# Designing a minibinder for a GntR-type helix-turn-helix domain

How can a small protein cover exposed hydrophobic side chains while also satisfying the charges and backbone groups around them? That is the problem at this site on an HTH GntR-type domain-containing protein from Lachnospiraceae. All structures and binding effects here are computed predictions, with no experimental measurement behind them.

Target sequence: MNKKLEIIINFKTSVPFYEQIVNQIKASILNRELDDGELLPSVRTLAKELEISILTVQKAFESLRQEGIIESVVGKGNYVKYDYIHKIEDEDIQSFESRIESIVREAKKRNLSENELINLVRLFYCD

Starting binder, 65 residues: PSEEEAEYEAQLRLYPEYRQLIAETGSAELEAAFDRIVNARSPEEFARNMAEYDRLAAEYRRRNA

A model of the two together, with the target as the first chain:
């Protein structure tokens, strides 16, 4: 099984690079591409691979540590925390429901009927 | 050590120093300057934003020494 972390910086969006790194690491944990307790690439390695500043990668890792997603071990590096995946799954479900609620609210403002909204959903489920 | 390695190691040391000064001063101005560094999208922007942080940091150290 390949355990390589793959991060791609999108230079075309306004999303800060460190947030892109944070979000992709969270996604990799959620989809099991990073195992609980796994060692992350070093700041140096990641900055070199992504061709971005060391400070940007350090900010991303600091944010992950502050959220409790990774743990720093002196002399060893940064590790994925064992129990994080349950928190991400709960937050993803909550965020998804909240986004759906916002979409419904906006659709009602625009006089889009329930059936019209459902048809849009069905369209996106088609390839 | 190569110049690339020395620059890398220097940057590694800068992050905790920048964060520590922000925490010690409680300065929103320094924090905003730091945010501009980490959000820089080009080497030129990065260098410019680094210089601005360093200027502000030196000013704060003089005032509060």
């Amino acid at each position: 099984m390949n355990k390589k972390l793959e991060i791609i910086i999108n230079f075309k969006t306004s999303v800060p690079f460190y947030e892109q790194i944070v979000n992709q690491i969270k996604a990799s944990i959620l989809n099991r591409e990073l195992d609980d307790g796994e060692l992350l690439p070093s700041v140096r390695t990641l900055a070199k691979e992504l061709e971005i500043s060391i400070l940007t990668v350090q900010k991303a890792f600091e944010s992950l540590r502050q959220e409790g997603i990774i743990e720093s071990v002196v002399g060893k590096g940064n590790y994925v925390k064992y129990d994080y995946i349950h928190k991400i799954e709960d937050e993803d479900i909550q965020s998804f429901e909240s986004r759906i609620e916002s979409i419904v609210r906006e659709a009602k403002k625009r006089n889009l009927s329930e059936n019209e909204l459902i048809n849009l959903v069905r369209l996106f489920y088609c390839d | 050590p190569s110049e690339e390695e020395a620059e890398y190691e220097a940057q590694l040391r800068l992050y905790p120093e920048y964060r520590q000064l922000i925490a010690e001063t409680g300065s929103a101005e320094l924090e905003a300057a730091f945010d501009r560094i980490v959000n820089a999208r080009s080497p030129e922007e990065f260098a410019r934003n680094m210089a601005e942080y360093d200027r502000l940091a030196a000013e704060y150290r003089r005032r509060n020494a």

Every mutation is in the binder. Each mutant is made from and compared with the baseline, the best design so far.

## The binder's first helix

What happens when Leu21 changes to Ala? The predicted effect is strongly negative. Leu21 has no persistent target contact, yet the mutant cannot be placed reliably. Interface contacts do not explain this, though leucine may support the binder's own fold.

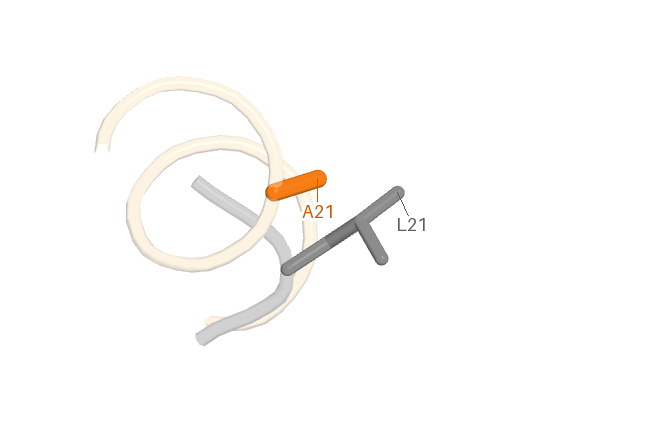
Leu21 to Ala, with the old side chain gray and the new one orange; target residues, blue in close-ups, are too distant to appear. Throughout, dashed lines are the polar contacts of just the one model drawn; a bond that most other predictions lack is treated as absent in the text.

How does Tyr18 to Phe fare? The predicted effect is neutral, and the baseline stays. Tyrosine rests against target Leu55, whereas phenylalanine only grazes it. Binder Val38 also leaves that leucine, and binder Glu5 loses its salt bridge to target Arg44. The hydroxyl appears dispensable.

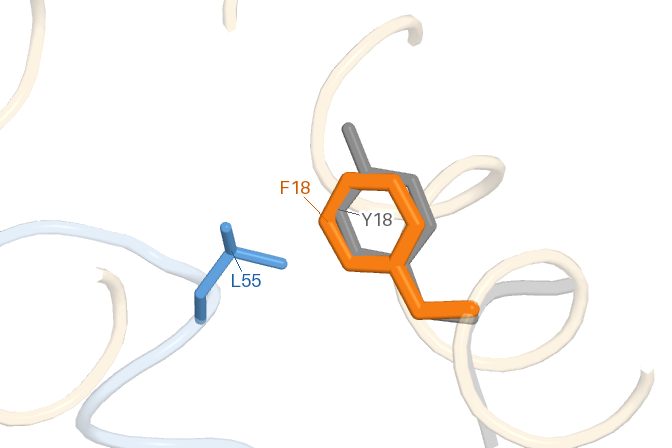
Tyr18 to Phe beside target Leu55.

What about Ala10 to Arg together with Arg19 to Lys? The predicted effect is positive, making this the new baseline. Position 10 has no lasting target contact either way. Lys19, like arginine, pairs with target Glu62 while lying near the like-charged target Lys59. Binder Glu9 replaces Glu5 as the partner of target Arg44, and binder Ile37 gains contact with target Leu55. Neither mutation can be credited alone.

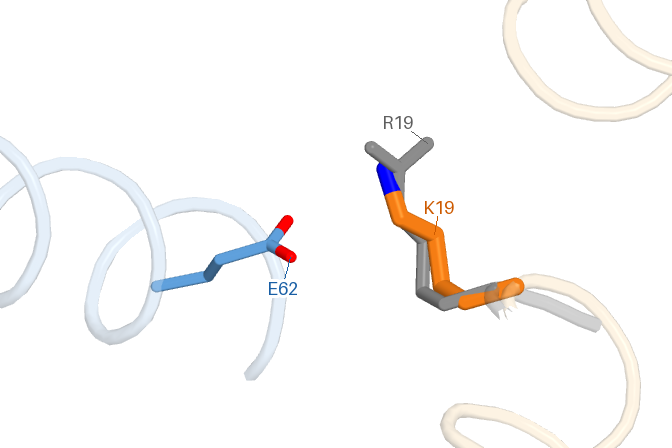
Arg19 to Lys with target Glu62.

What does Tyr15 to Leu do? It has a large negative predicted effect. Tyrosine lies against target Leu55, Gln58, Lys59 and Glu62 and hydrogen-bonds to the glutamate. The mutant has no dependable binding mode, perhaps because leucine offers neither a broad ring nor a hydroxyl.

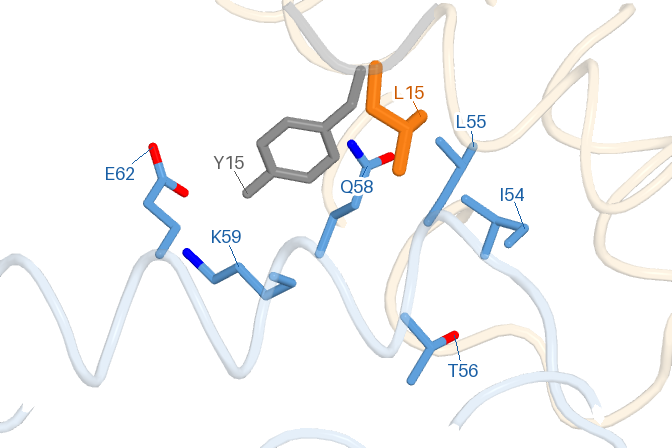
Tyr15 to Leu, overlaid on the earlier pose, with target Leu55, Gln58, Lys59 and Glu62.

And Gln11 to Tyr with Leu12 to Lys? Together their predicted effect is sharply negative. Gln11 touches target Ile54 and hydrogen-bonds to its backbone, while Leu12 covers target Val43 and Ile54. The mutant's placement is uncertain. Losing the amide or putting charge against hydrophobic residues could each be responsible.

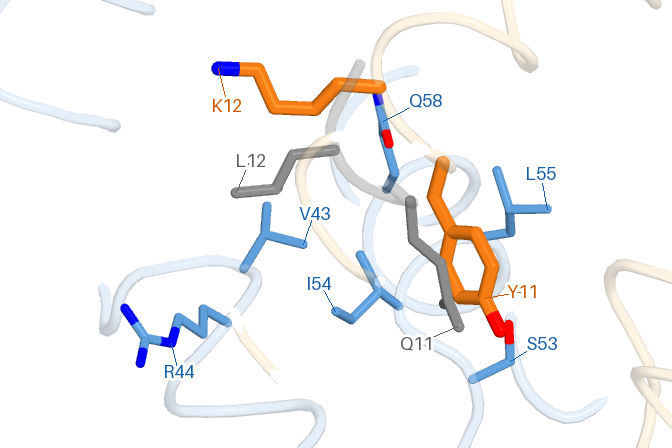
Gln11 to Tyr and Leu12 to Lys near target Val43 and Ile54.

What follows from Tyr15 to Ala? The predicted effect is heavily negative, with no trustworthy complex. A methyl group presumably cannot span the surface from target Leu55 to Glu62 as tyrosine does.

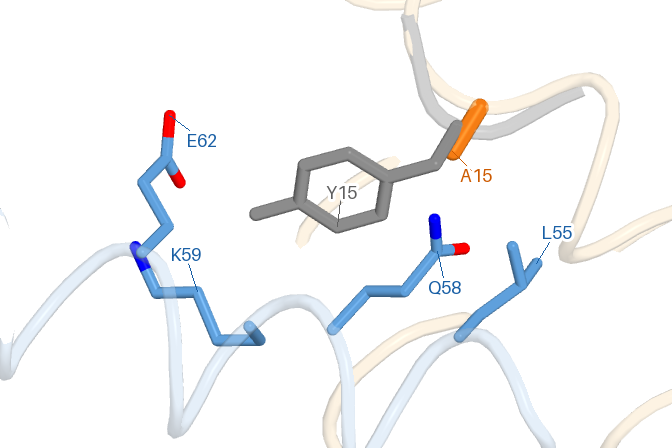
Tyr15 to Ala, overlaid on the earlier pose, with target Leu55, Gln58, Lys59 and Glu62.

## The target surface from Arg44 to Glu62

How does Phe46 to Trp, in the third helix, compare? Its predicted effect is strongly negative. Phenylalanine sits against target Ser53 and Leu55, and the mutant finds no convincing position. The larger indole may not fit the available space.

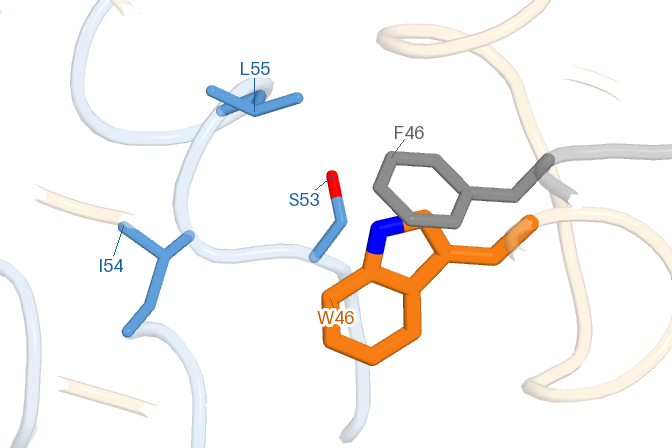
Phe46 to Trp near target Ser53 and Leu55.

What if Tyr15 becomes Phe? The predicted effect is negative, though less so than with leucine or alanine. The ring keeps tyrosine's packing partners but loses the hydrogen bond to target Glu62, and new contacts from binder Leu12 to target Gln58 do not compensate. The series suggests that both ring and hydroxyl contribute.

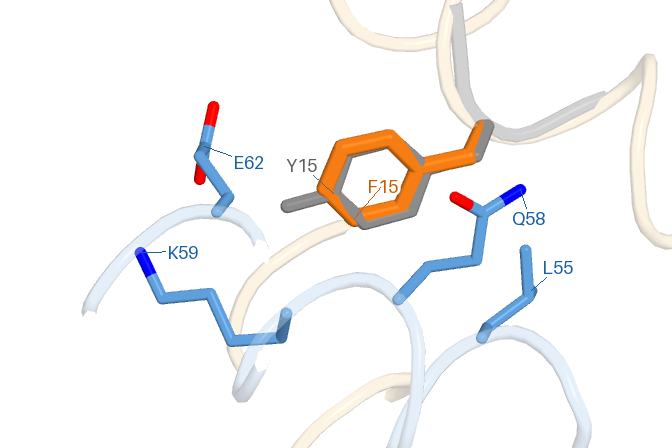
Tyr15 to Phe with target Leu55, Gln58, Lys59 and Glu62.

What comes of Tyr8 to Ile plus Val38 to Asn? The pair has a large negative predicted effect. Tyr8 leans on target Arg44 and Ile54. Val38, in the second helix, contacts target Leu55 and Lys59 and makes a backbone hydrogen bond to target Thr56. The mutant's pose is unresolved, and either the lost ring or the added polarity might be the cause.

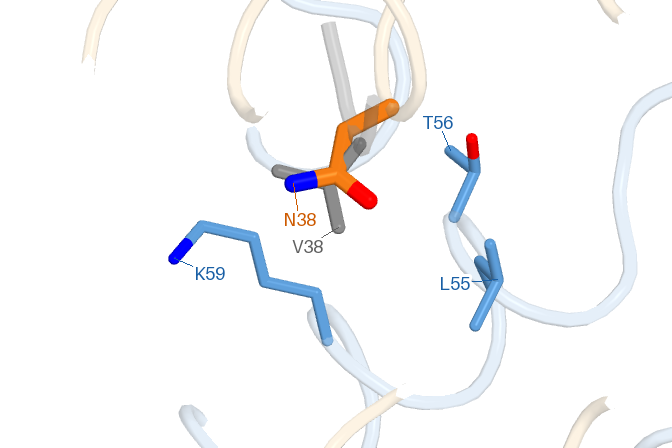
Val38 to Asn near target Leu55, Thr56 and Lys59.

How about Arg41 to Thr and Phe46 to Ser? The predicted effect is again strongly negative. Arg41, in a binder loop, hydrogen-bonds to the backbone of target Phe11 and Thr13 and rests on target Phe17. No reliable arrangement emerges. Short replacements could forfeit both this reach and the cover over target Leu55, but their effects cannot be separated.

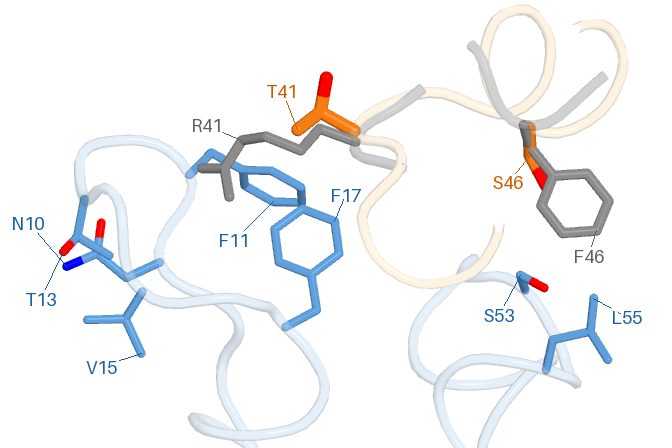
Arg41 to Thr and Phe46 to Ser with target Phe11, Thr13, Phe17, Ser53 and Leu55.

What does Glu9 to Gly bring? A steeply negative predicted effect results, and the binding geometry is uncertain. Glycine removes the carboxylate that pairs with target Arg44, and its flexibility may also loosen the first helix.

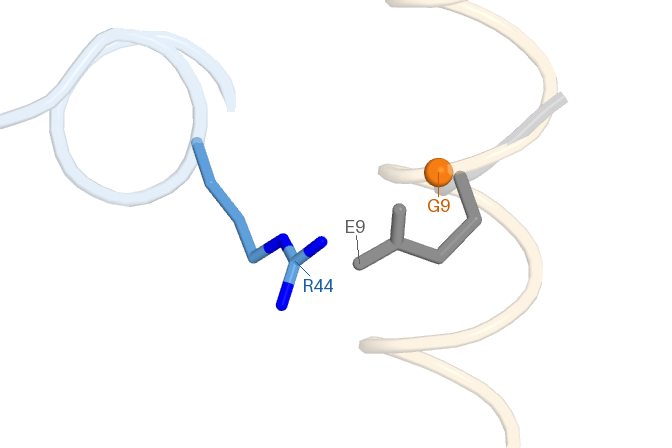
Glu9 to Gly, overlaid on the earlier pose, with target Arg44.

## The binder's loop and surrounding helices

What happens with Arg41 to Tyr? The predicted effect is strongly negative, without a credible pose. A ring could in principle lie against target Phe17, but a phenol probably cannot reproduce arginine's hydrogen bonds to the target backbone.

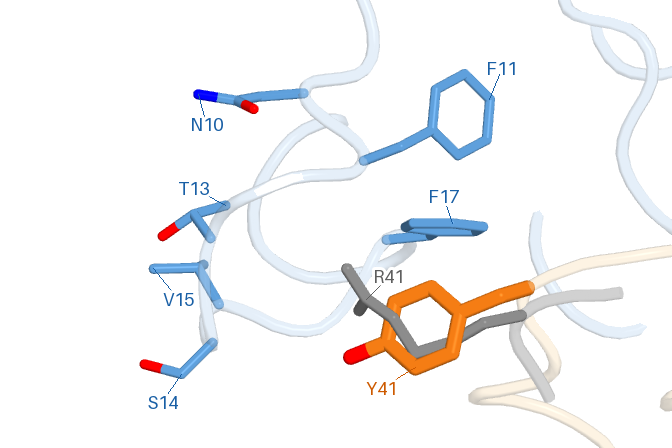
Arg41 to Tyr near target Phe11, Thr13 and Phe17.

And Phe46 to Val? Here the predicted effect is negative by a wide margin. Valine still touches target Ser53 but no longer reaches target Leu55. Binder Gln11 and Met50 gain contact with that leucine, yet apparently cannot make up for so short a side chain.

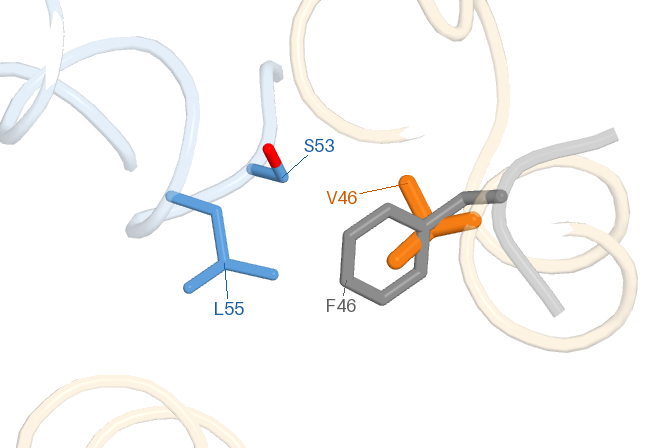
Phe46 to Val with target Ser53 and Leu55.

How does Arg41 to Asp turn out? Its predicted effect is severely negative, and the complex is poorly defined. Backbone carbonyls, arginine's likely partners on target Phe11 and Thr13, need hydrogen-bond donors, which a short carboxylate does not supply.

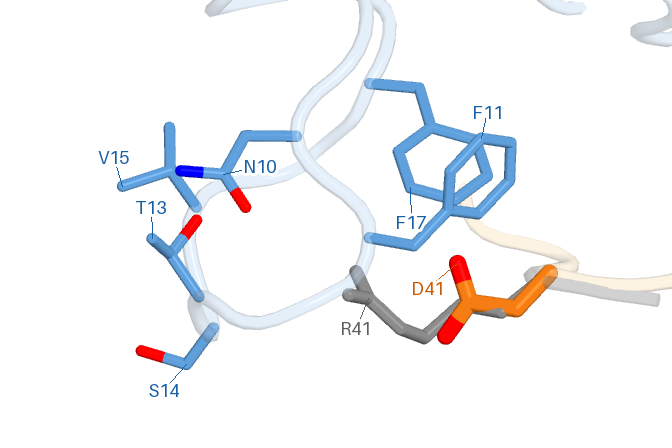
Arg41 to Asp, overlaid on the earlier pose, with target Phe11, Thr13 and Phe17.

What if Lys19 and Val38 both become Phe? The combined predicted effect is strongly negative, with no secure placement. The first mutation removes the salt bridge to target Glu62, and the second may crowd target Leu55 and Lys59. Either could account for the result.

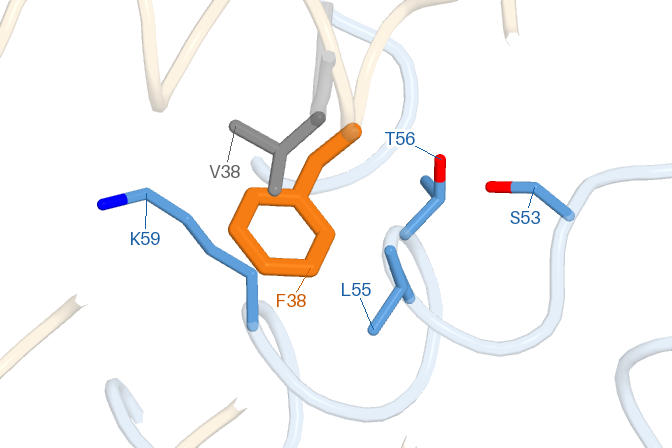
Val38 to Phe near target Leu55, Thr56 and Lys59.

What about Leu12 to Val alongside Arg41 to Gln? This mutant shows a large negative predicted effect and no clear binding mode. Valine may fall short of target Val43 and Ile54, while glutamine lacks arginine's length and charge for engaging the target loop. Their shares are unknown.

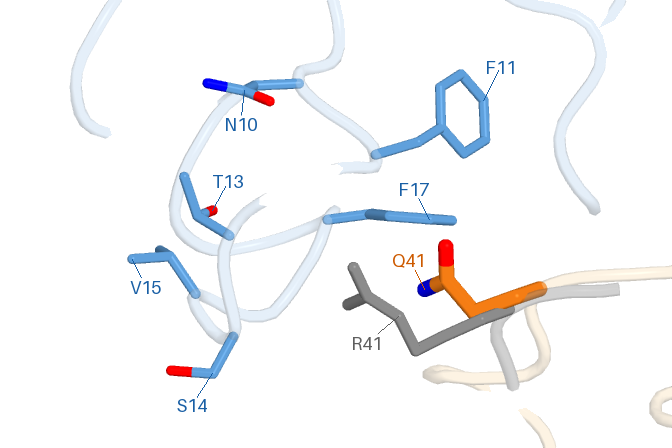
Arg41 to Gln, overlaid on the earlier pose, with target Phe11, Thr13 and Phe17.

What does Arg41 to Lys do? The predicted effect is negative, but milder than for the other replacements here. Lysine keeps the contact with target Phe17 and the hydrogen bond to target Thr13, but loses the one to target Phe11. Binder Ile37 also slips off target Leu55. A long cation seems to do part of the job, with arginine's forked tip bridging both backbone sites.

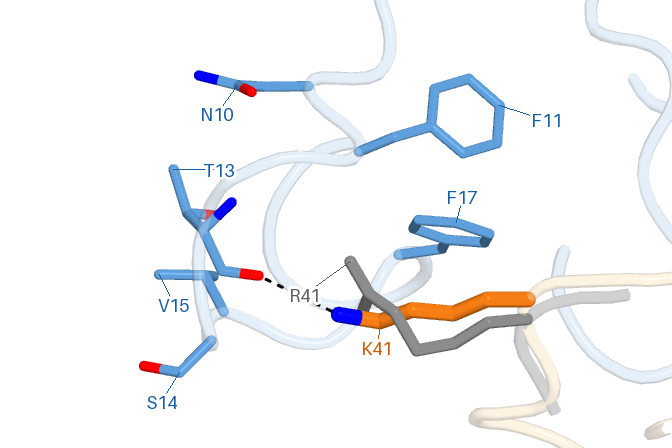
Arg41 to Lys with target Phe11, Thr13 and Phe17.

## Contacts at target Arg44, Ser53 and Leu55

How does Glu9 to Asp fare? The predicted effect is positive, and the mutant becomes the baseline. Aspartate retains the salt bridge to target Arg44, and binder Met50 now meets target Leu55. Set beside glycine, this suggests that the charge matters and that a shorter acid may seat the binder better.

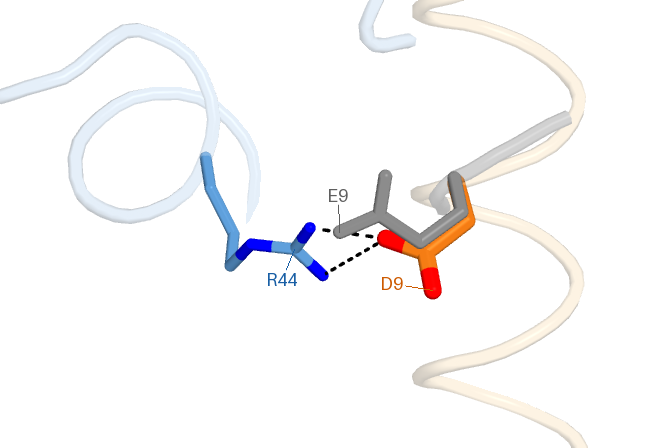
Glu9 to Asp with target Arg44.

What happens when Phe46 changes to Leu? This mutation has a positive predicted effect and is carried forward. Leucine only brushes target Ser53 and Leu55, while binder Tyr18 gains contact with that target leucine and binder Val38 loses it. These contacts do not explain the gain. Given the tryptophan and valine results, leucine's size and shape may let the neighbouring side chains settle better.

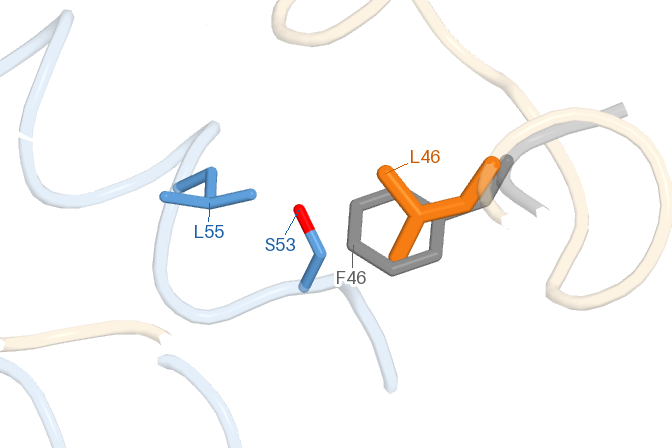
Phe46 to Leu with target Ser53 and Leu55.

## What this target wants from a binder

The best design overall carries Glu9 to Asp, Ala10 to Arg, Arg19 to Lys and Phe46 to Leu. Its modelled interface is confident, and its predicted binding is far better than the starting design's.

Final binder: PSEEEAEYDRQLRLYPEYKQLIAETGSAELEAAFDRIVNARSPEELARNMAEYDRLAAEYRRRNA

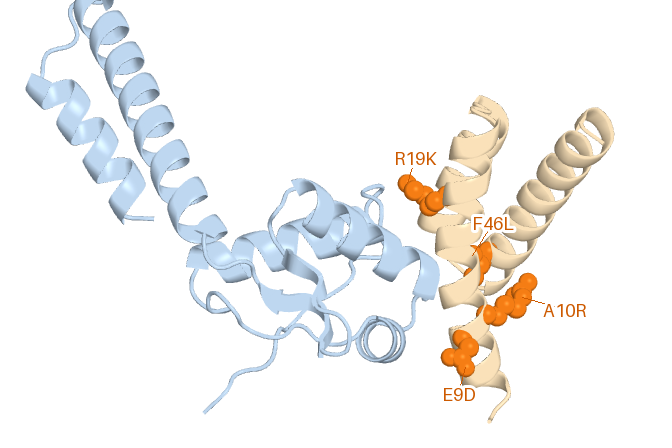
The final complex, with the target pale blue, the binder pale orange and the changed side chains as orange spheres.

The predictions favor hydrophobic cover around target Leu55, supplied by binder Gln11, Tyr15, Tyr18, Ile37 and Met50, with polar anchors nearby. Binder position 15 needs tyrosine's ring and its hydroxyl for target Glu62. Position 41 prefers arginine for the target's loop backbone and Phe17. Position 9 wants an acid, preferably aspartate, opposite target Arg44, and position 46 does best with leucine.

They also favor keeping binder Tyr8, Gln11 and Leu12 around target Ile54, Val38 beside target Thr56, and a cation at position 19 for target Glu62, although these positions are tested only in pairs. Position 18 tolerates phenylalanine. Avoid shrinking Tyr15, replacing Arg41, glycine at position 9, and tryptophan or valine at position 46. Avoid trimming Leu21 too, since a residue with no lasting target contact can still matter to the predicted complex.